# Nanobody variants against a DUF1653 domain-containing protein

Target, a DUF1653 domain-containing protein from Coriobacteriia: METMERDVKGKKVRYIGDYYKVTFEKGKTYDLLGIEPAPWGEGYRVYSPNVEDDGVFPFSEFEIVEQPSG

Starting nanobody (numbered sequentially, not by an antibody scheme): QVQLVESGGGLVQAGDSLRLSCAASGRTDSLLRMGWFRQAPGKERERVASINVGDGSTDYADSVKGRFTISRDNAKRTLYLQMNTLKPEDTAVYYCAAESYFGRGYWGQGTQVTVSS

In silico complex, binder last:
């Protein structure tokens, strides 16, 4: 994995994986809250309205979605 | 939420065996993966072994393959690490770790394993 940008302000992620299908719906976008260390490696901290909580998830389960704004 | 408590660490001689346990409590029916990590003095924490809750498939670091065995009780509340043929380089704090539908952020507090030559 290449070095990742640590400034996540204003960014969203799209769920593209299969492992967390209970928590996220494939193709939908979610708020990216940060990048954090965790078991099995760093991940995205992402809020899920479905479970009304945030957690840390593998980078490979998401793709970054740039928001159009300054 | 999931809480993890390790036990079974201790001081042993090279060549000895030791069995670590990790008791899981809380929302344990949401677990997807469990594993063992370790951190030696002055080193970064490293993966030792993992087990997927659903299909039971396992993964091991090369340095422990053939010597360590990860397993999970059929009642699903306890994770084990059987450590055979221990070496001084296995000396570390061993941490239980878990991943659930709610992410991969669950650690135990650790149990010390010390292997003297």
């Amino acid at each position: 994995m290449e070095t990742m940008e640590r400034d996540v302000k204003g960014k969203k992620v799209r769920y593209i994986g299969d492992y967390y299908k209970v928590t996220f719906e494939k193709g939908k976008t979610y708020d990216l809250l940060g990048i954090e260390p965790a078991p099995w490696g760093e991940g995205y901290r992402v809020y899920s309205p479905n479970v009304e909580d945030d957690g840390v998830f593998p980078f490979s389960e998401f793709e970054i979605v740039e928001q159009p704004s300054g | 939420q999931v809480q993890l408590v390790e036990s079974g660490g201790g001081l042993v001689q090279a060549g000895d065996s030791l069995r670590l346990s990790c008791a899981a409590s809380g929302r344990t029916d949401s677990l997807l993966r469990m594993g063992w990590f370790r951190q030696a003095p002055g080193k970064e924490r490293e993966r030792v072994a993992s087990i997927n809750v659903g299909d039971g498939s396992t993964d091991y670091a090369d340095s422990v393959k053939g010597r360590f065995t990860i397993s999970r009780d059929n009642a699903k509340r306890t994770l084990y690490l059987q450590m055979n043929t221990l070496k001084p380089e296995d000396t570390a704090v061993y941490y239980c770790a878990a991943e659930s539908y709610f992410g991969r952020g669950y650690w135990g507090q650790g149990t010390q394993v010390t292997v003297s030559s």

All structures and binding changes described here were computed, not observed experimentally.

## 1. A97→I + R104→L

In short, A97→I + R104→L was predicted to worsen binding. In the binder's CDR3, A97 had rested against target P39 and W40. R104 had lain along target A38, W40, V56 and P58 and hydrogen-bonded to the backbone of W40 and V56. The variant could not be placed reliably. Leucine cannot make side-chain hydrogen bonds and isoleucine may have crowded the target loop, but their effects were not separable. Neither change was kept.

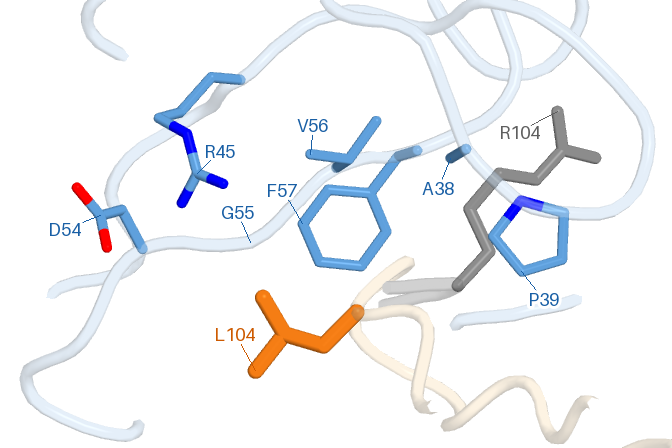
R104→L overlaid on the earlier pose near target A38, P39, R45 and V56, with the old side chain gray, the new one orange and target residues blue. Here and below, any dashes link polar atoms that lie close in one sampled model; the discussion ignores those that don't recur across predictions.

## 2. Y106→F

The complex with the Y106→F variant was predicted to be about as tight as that of the running best. Y106, in CDR3, had only grazed target P39, so its hydroxyl may have contributed little, although the variant's pose was too uncertain to confirm this. Tyrosine was retained.

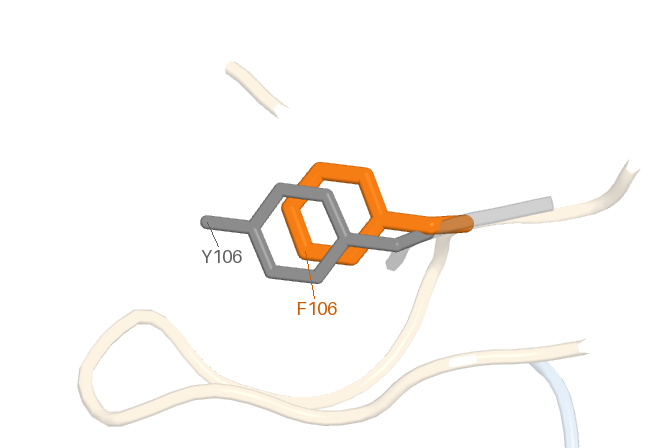
Y106→F, with no target residue close enough to be drawn.

## 3. R33→H

With R33→H, predicted engagement of the target was preserved. Both arginine and histidine lay against target W40 from this CDR1 position, suggesting that the indole ring accepted more than one kind of partner. The starting design remained the running best.

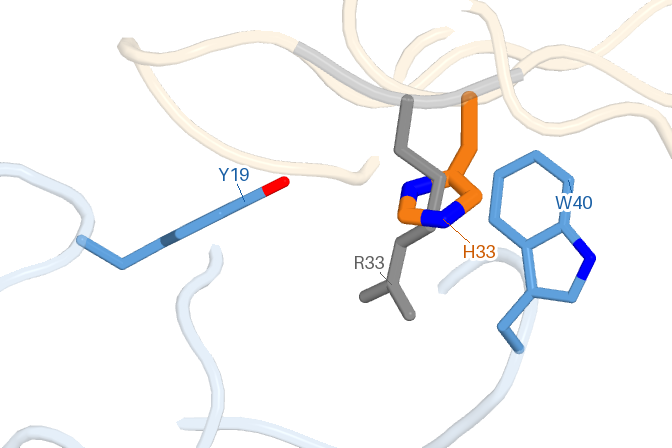
R33→H beside target Y19 and W40.

## 4. E99→M + R104→K

In silico, E99→M + R104→K raised affinity for the target by a large margin. In CDR3, E99 had hydrogen-bonded to target Y20 and touched W40. M99 gave up that bond and lay against both P39 and W40, nonpolar rings well suited to a flexible, uncharged side chain.

K104 left the arginine's contacts behind, forming a salt bridge with target D53 and a hydrogen bond to the backbone of D54, despite the like charge of target R45 nearby. The backbone pairing with target V56, previously made by residue 104, now came from binder G103. Better nonpolar contact and the new charge pair may both have contributed, but neither change was tested alone. The pair was carried forward as the running best.

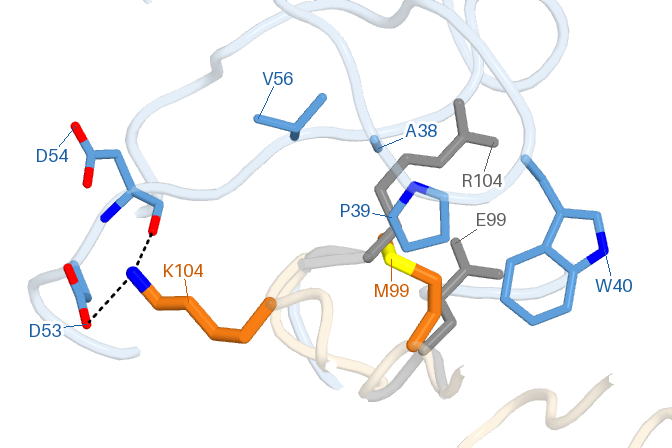
E99→M + R104→K, with the old binder overlaid on the new pose, near target P39, W40, D53, D54 and V56.

## 5. L32→A + G105→V

The L32→A + G105→V variant was predicted to be a far worse binder than the running best. In CDR1, L32 had leaned on target Y20, whereas A32 made only a backbone hydrogen bond to Y19. In CDR3, V105 pressed against target P39, which glycine had scarcely reached, and binder M99 lost its contact with that proline. Either the shortened side chain at 32 or crowding at 105 could have been responsible. Both changes were dropped.

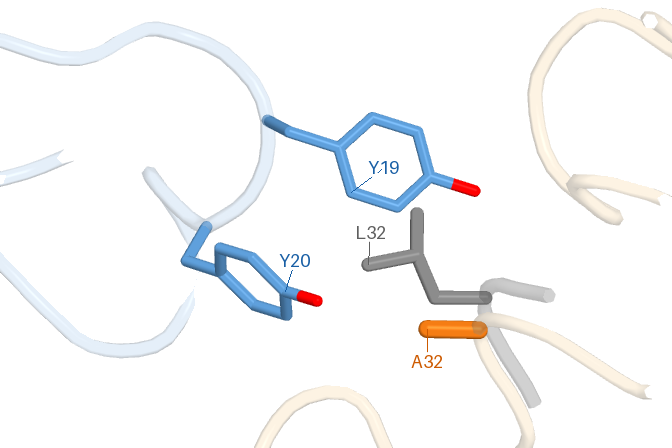
L32→A beside target Y19 and Y20.

## 6. S50→V + A97→S

For S50→V + A97→S, the predicted result was much weaker binding. S50, in CDR2, had touched and hydrogen-bonded to target W40, and binder A97 had also bordered that residue. No dependable pose emerged. The changes removed a hydroxyl from one neighbor of the tryptophan and added one to another, possibly upsetting its fit, and neither was adopted.

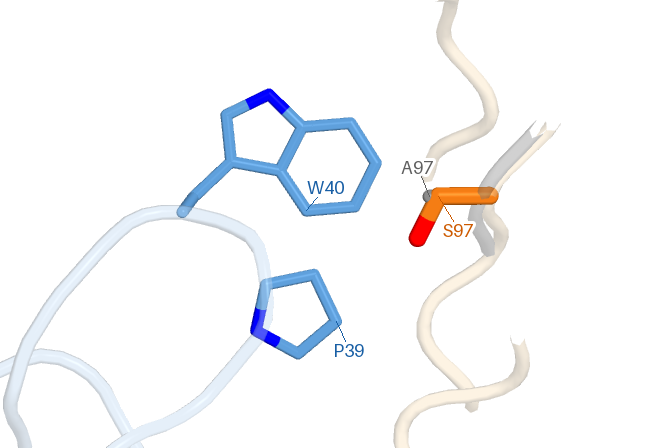
A97→S overlaid on the earlier pose near target P39 and W40.

## 7. S100→P

The modelled complex with the S100→P variant was far less tight than that of the running best. S100 had made only marginal contact with target Y20, and the variant's pose was unresolved. Proline restricts the backbone and removes an amide hydrogen, so it may have distorted CDR3 next to M99. Serine was retained.

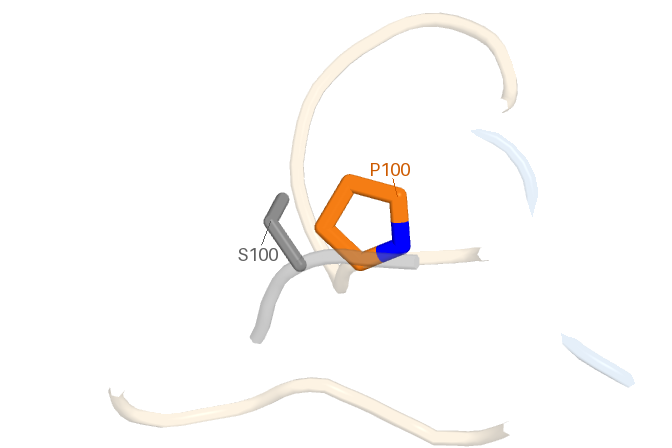
S100→P, with no target residue close enough to be drawn.

## 8. N52→L

On taking N52→L, the binder was predicted to engage the target more strongly. N52, in CDR2, had made no persistent contact, while leucine settled against target Y19. Covering an aromatic ring with a nonpolar side chain plausibly explained the gain. Binder S50 lost its hydrogen bond to target W40, so that bond appeared dispensable. This variant became the running best.

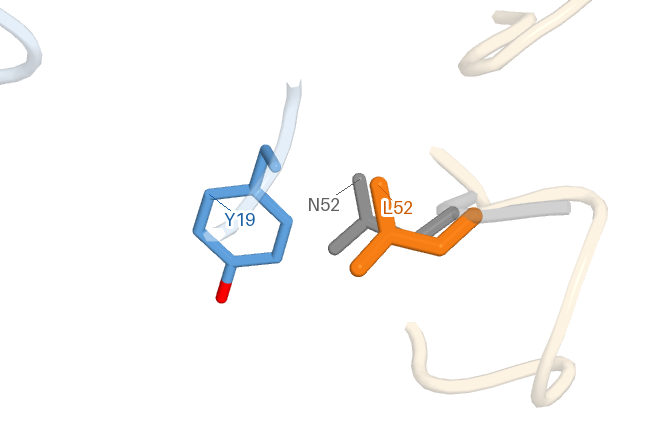
N52→L beside target Y19.

## 9. S30→T

In silico, S30→T left affinity essentially unaltered. Neither serine nor threonine made lasting contact with the target from this CDR1 position, so the added methyl group presumably had nothing to engage. The change was not kept.

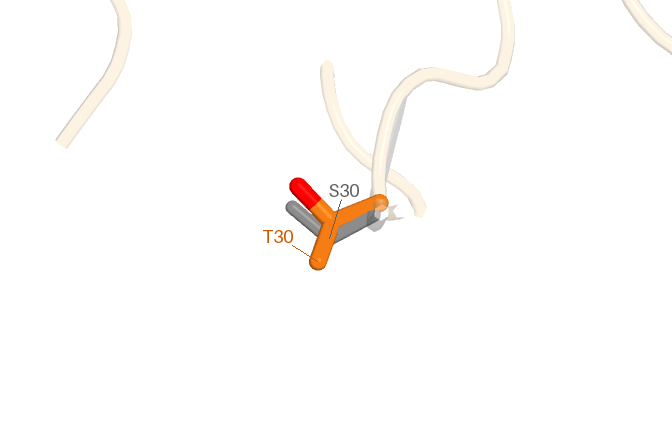
S30→T, with no target residue close enough to be drawn.

## 10. L32→R + G105→L

The L32→R + G105→L variant was computed to be a much poorer binder than the running best, and its position on the target was uncertain. Arginine put a charge where leucine had met target Y20, and leucine added bulk where glycine had skirted target P39. As in candidate 5, the two positions changed together, so the loss could not be assigned to either. Both changes were discarded.

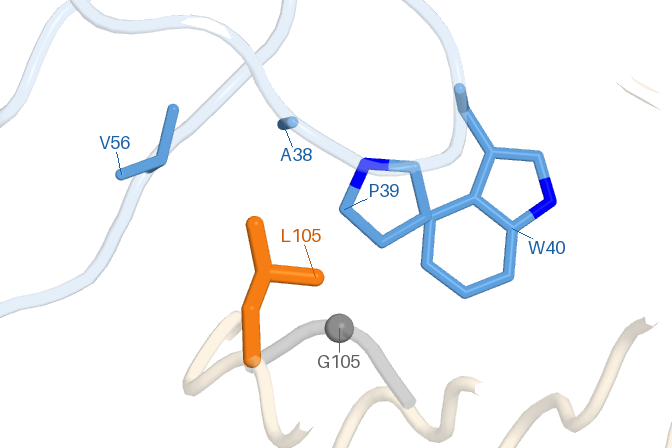
G105→L near target A38, P39, W40 and V56.

## 11. R33→K + Y101→L

In brief, R33→K + Y101→L made no appreciable difference to predicted binding. K33 lay against target W40, as arginine and histidine had. In CDR3, L101 kept the hydrogen bond to target T23 that Y101 had made through its backbone, an interaction that needs no aromatic ring. The running best was unchanged.

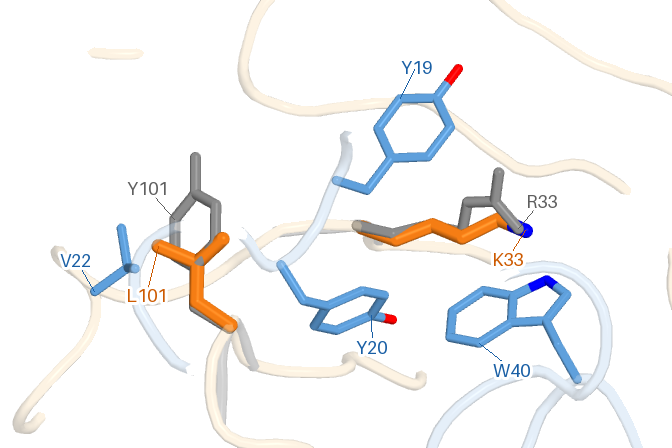
R33→K + Y101→L near target Y19, Y20, V22 and W40.

## 12. L32→I + S100→P

The L32→I + S100→P variant was predicted to form a far weaker complex than the running best. Both binder positions had faced target Y20, and no trustworthy pose was obtained. Proline alone had caused a large predicted loss in candidate 7 and probably sufficed here, leaving the effect of isoleucine unknown. Neither change was carried forward.

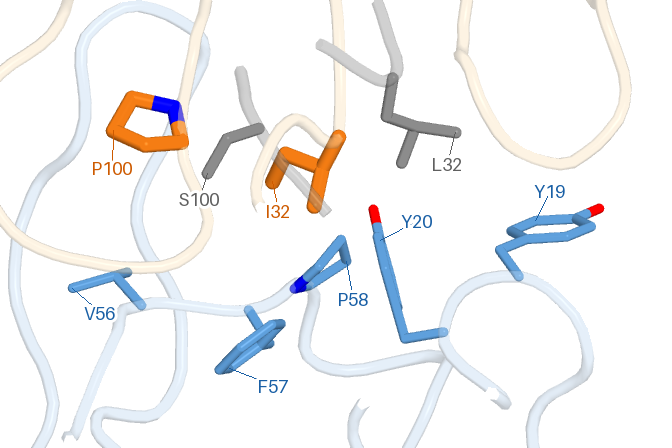
L32→I + S100→P near target Y19, Y20, V56, F57 and P58.

## 13. Y106→V

With Y106→V, predicted engagement of the target was severely impaired. Valine, like tyrosine, only brushed target P39, but other contacts shifted. Binder M99 lost P39 and binder F102 lost target V22, while binder A97 gained contact with P39. Since phenylalanine had been tolerated in the starting design, an aromatic ring at 106 may have supported the shape of CDR3. Tyrosine was retained.

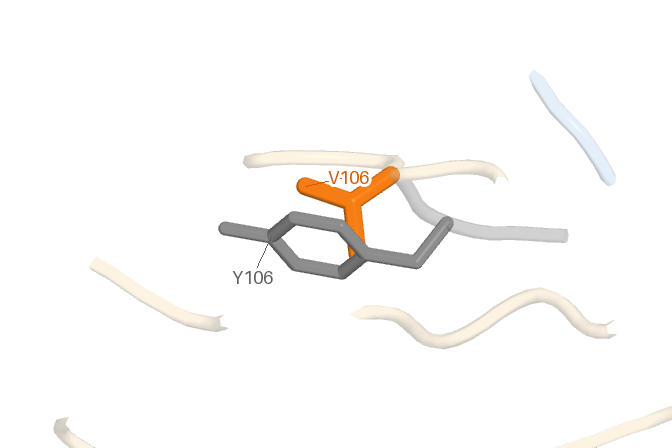
Y106→V, with no target residue close enough to be drawn.

## 14. Y101→L

In silico, Y101→L had no appreciable effect on affinity. The backbone hydrogen bond to target T23 persisted, as in candidate 11, supporting the inference that the main chain mattered more than the ring here. The change was not adopted.

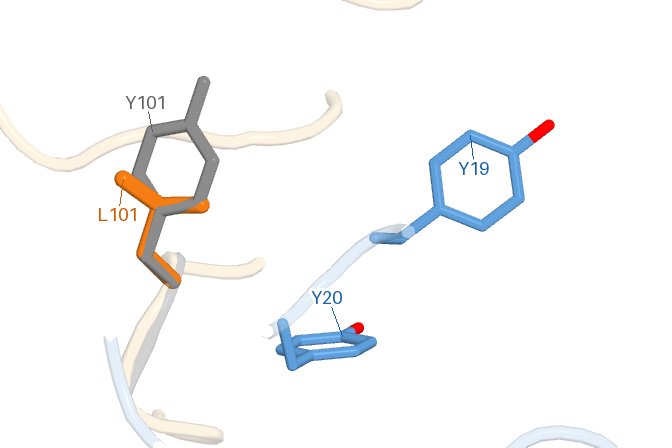
Y101→L near target Y19 and Y20.

## 15. G35→I + Y101→F

The G35→I + Y101→F variant was expected to be a far worse binder than the running best. G35, in CDR1, had sat at the edge of contact with target W40, and the variant could not be positioned with confidence. Because position 101 had accepted leucine, the likelier cause was isoleucine filling space needed by the tryptophan, although this change was not isolated. Both changes were dropped.

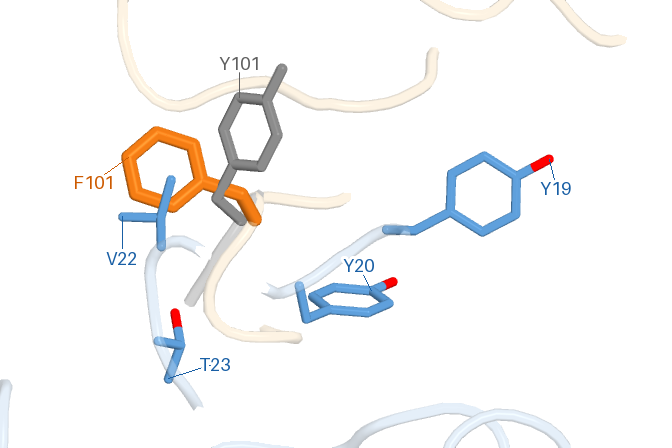
Y101→F overlaid on the earlier pose near target Y19, Y20, V22 and T23.

## 16. R33→H + G105→K

For R33→H + G105→K, the prediction was much worse binding, with no well-defined pose. H33 had been tolerated against target W40 in the starting design, which cast suspicion on the lysine introduced beside target P39. Every candidate replacing G105 had fared badly, suggesting a need for glycine's small size or flexibility, though each carried a second change. The running best stood.

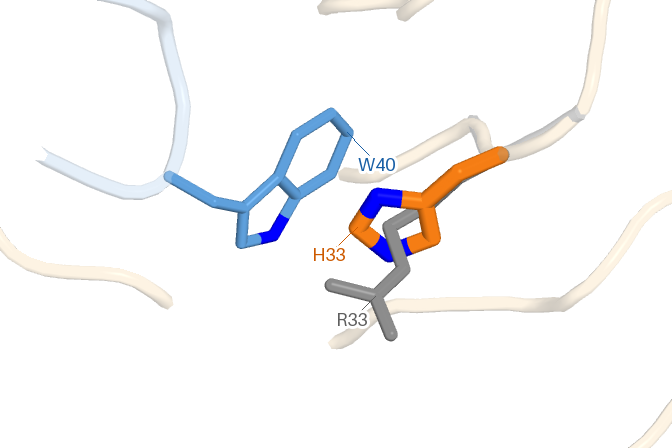
R33→H overlaid on the earlier pose beside target W40.

## 17. Y101→L + K104→N

The complex with the Y101→L + K104→N variant was computed to be far less tight than that of the running best. L101 kept its backbone bond to target T23. N104 lost the salt bridge to target D53 and the hydrogen bond to D54, which it now scarcely reached. As Y101→L alone had been neutral, the loss pointed to asparagine, presumably too short and lacking the charge to replace lysine. Neither change was kept.

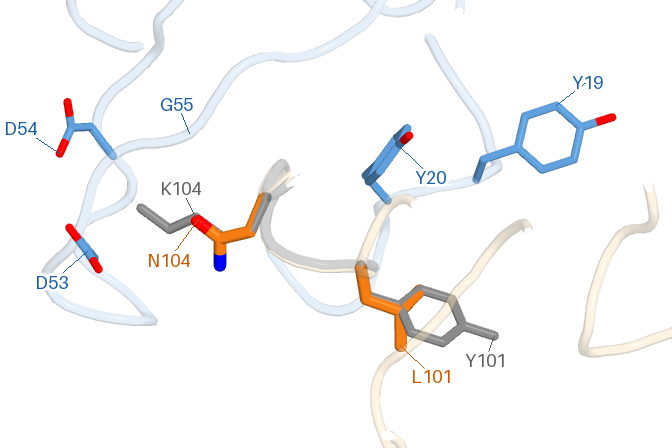
Y101→L + K104→N near target Y19, Y20, D53, D54 and G55.

## 18. S50→F

With S50→F, the binder's modelled engagement of the target fell sharply. Phenylalanine touched target W40, as serine had, so the contacts did not explain the loss. A large ring may have fitted poorly among the binder residues already surrounding the tryptophan. Serine was retained.

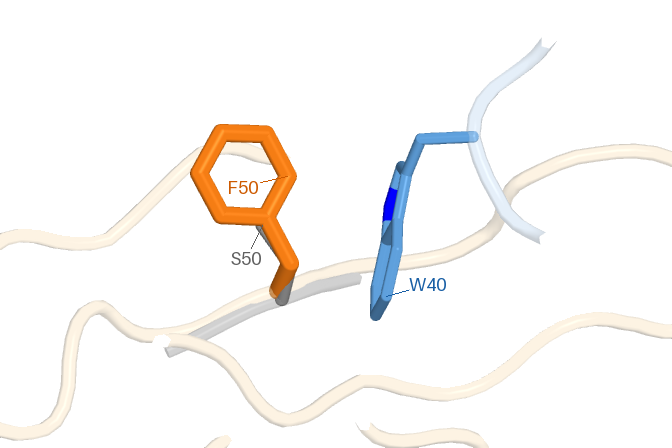
S50→F beside target W40.

## Final design and the target's preferences

The best design overall was candidate 8, carrying N52→L + E99→M + R104→K. It was predicted to bind far better than the starting nanobody, with a confidently modelled interface.

Final sequence: QVQLVESGGGLVQAGDSLRLSCAASGRTDSLLRMGWFRQAPGKERERVASILVGDGSTDYADSVKGRFTISRDNAKRTLYLQMNTLKPEDTAVYYCAAMSYFGKGYWGQGTQVTVSS

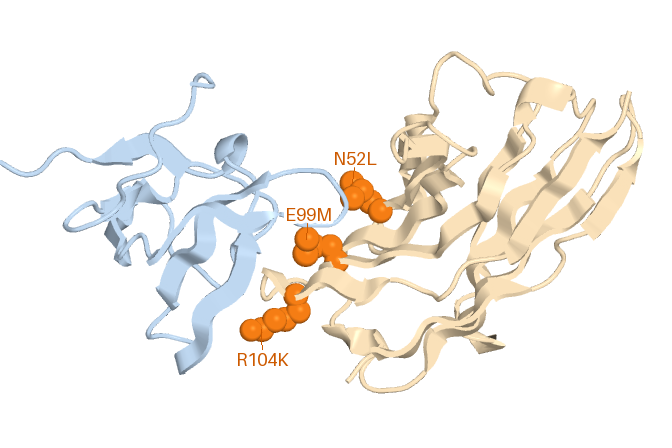
The final complex, with the target pale blue, the binder pale orange and the side chains of N52→L + E99→M + R104→K as orange spheres.

The modelled interface centered on target P39 and W40. Binder M99 and framework F37 met both, R33, S50 and framework R47 flanked W40, and framework W107 lay against P39. Here the predictions favored flexible, nonpolar methionine at 99, though only tested together with K104, and small serine at 50.

Along the target strand, they favored lysine at 104, long and positively charged to reach D53, with binder G103 pairing its backbone with V56. Elsewhere they favored nonpolar cover, with binder L52 on target Y19, L32 on Y20, and F102 on V22 and V51. Of these, only L52 was tested by a single change. Position 33 tolerated histidine or lysine, 101 tolerated leucine and 30 tolerated threonine, all without predicted gain.

The predictions argued against phenylalanine at 50, proline at 100, asparagine at 104 and valine in place of the aromatic ring at 106. Less directly, since the evidence came from paired changes, they favored leaving G35, A97 and G105 small beside the target's P39–W40 loop.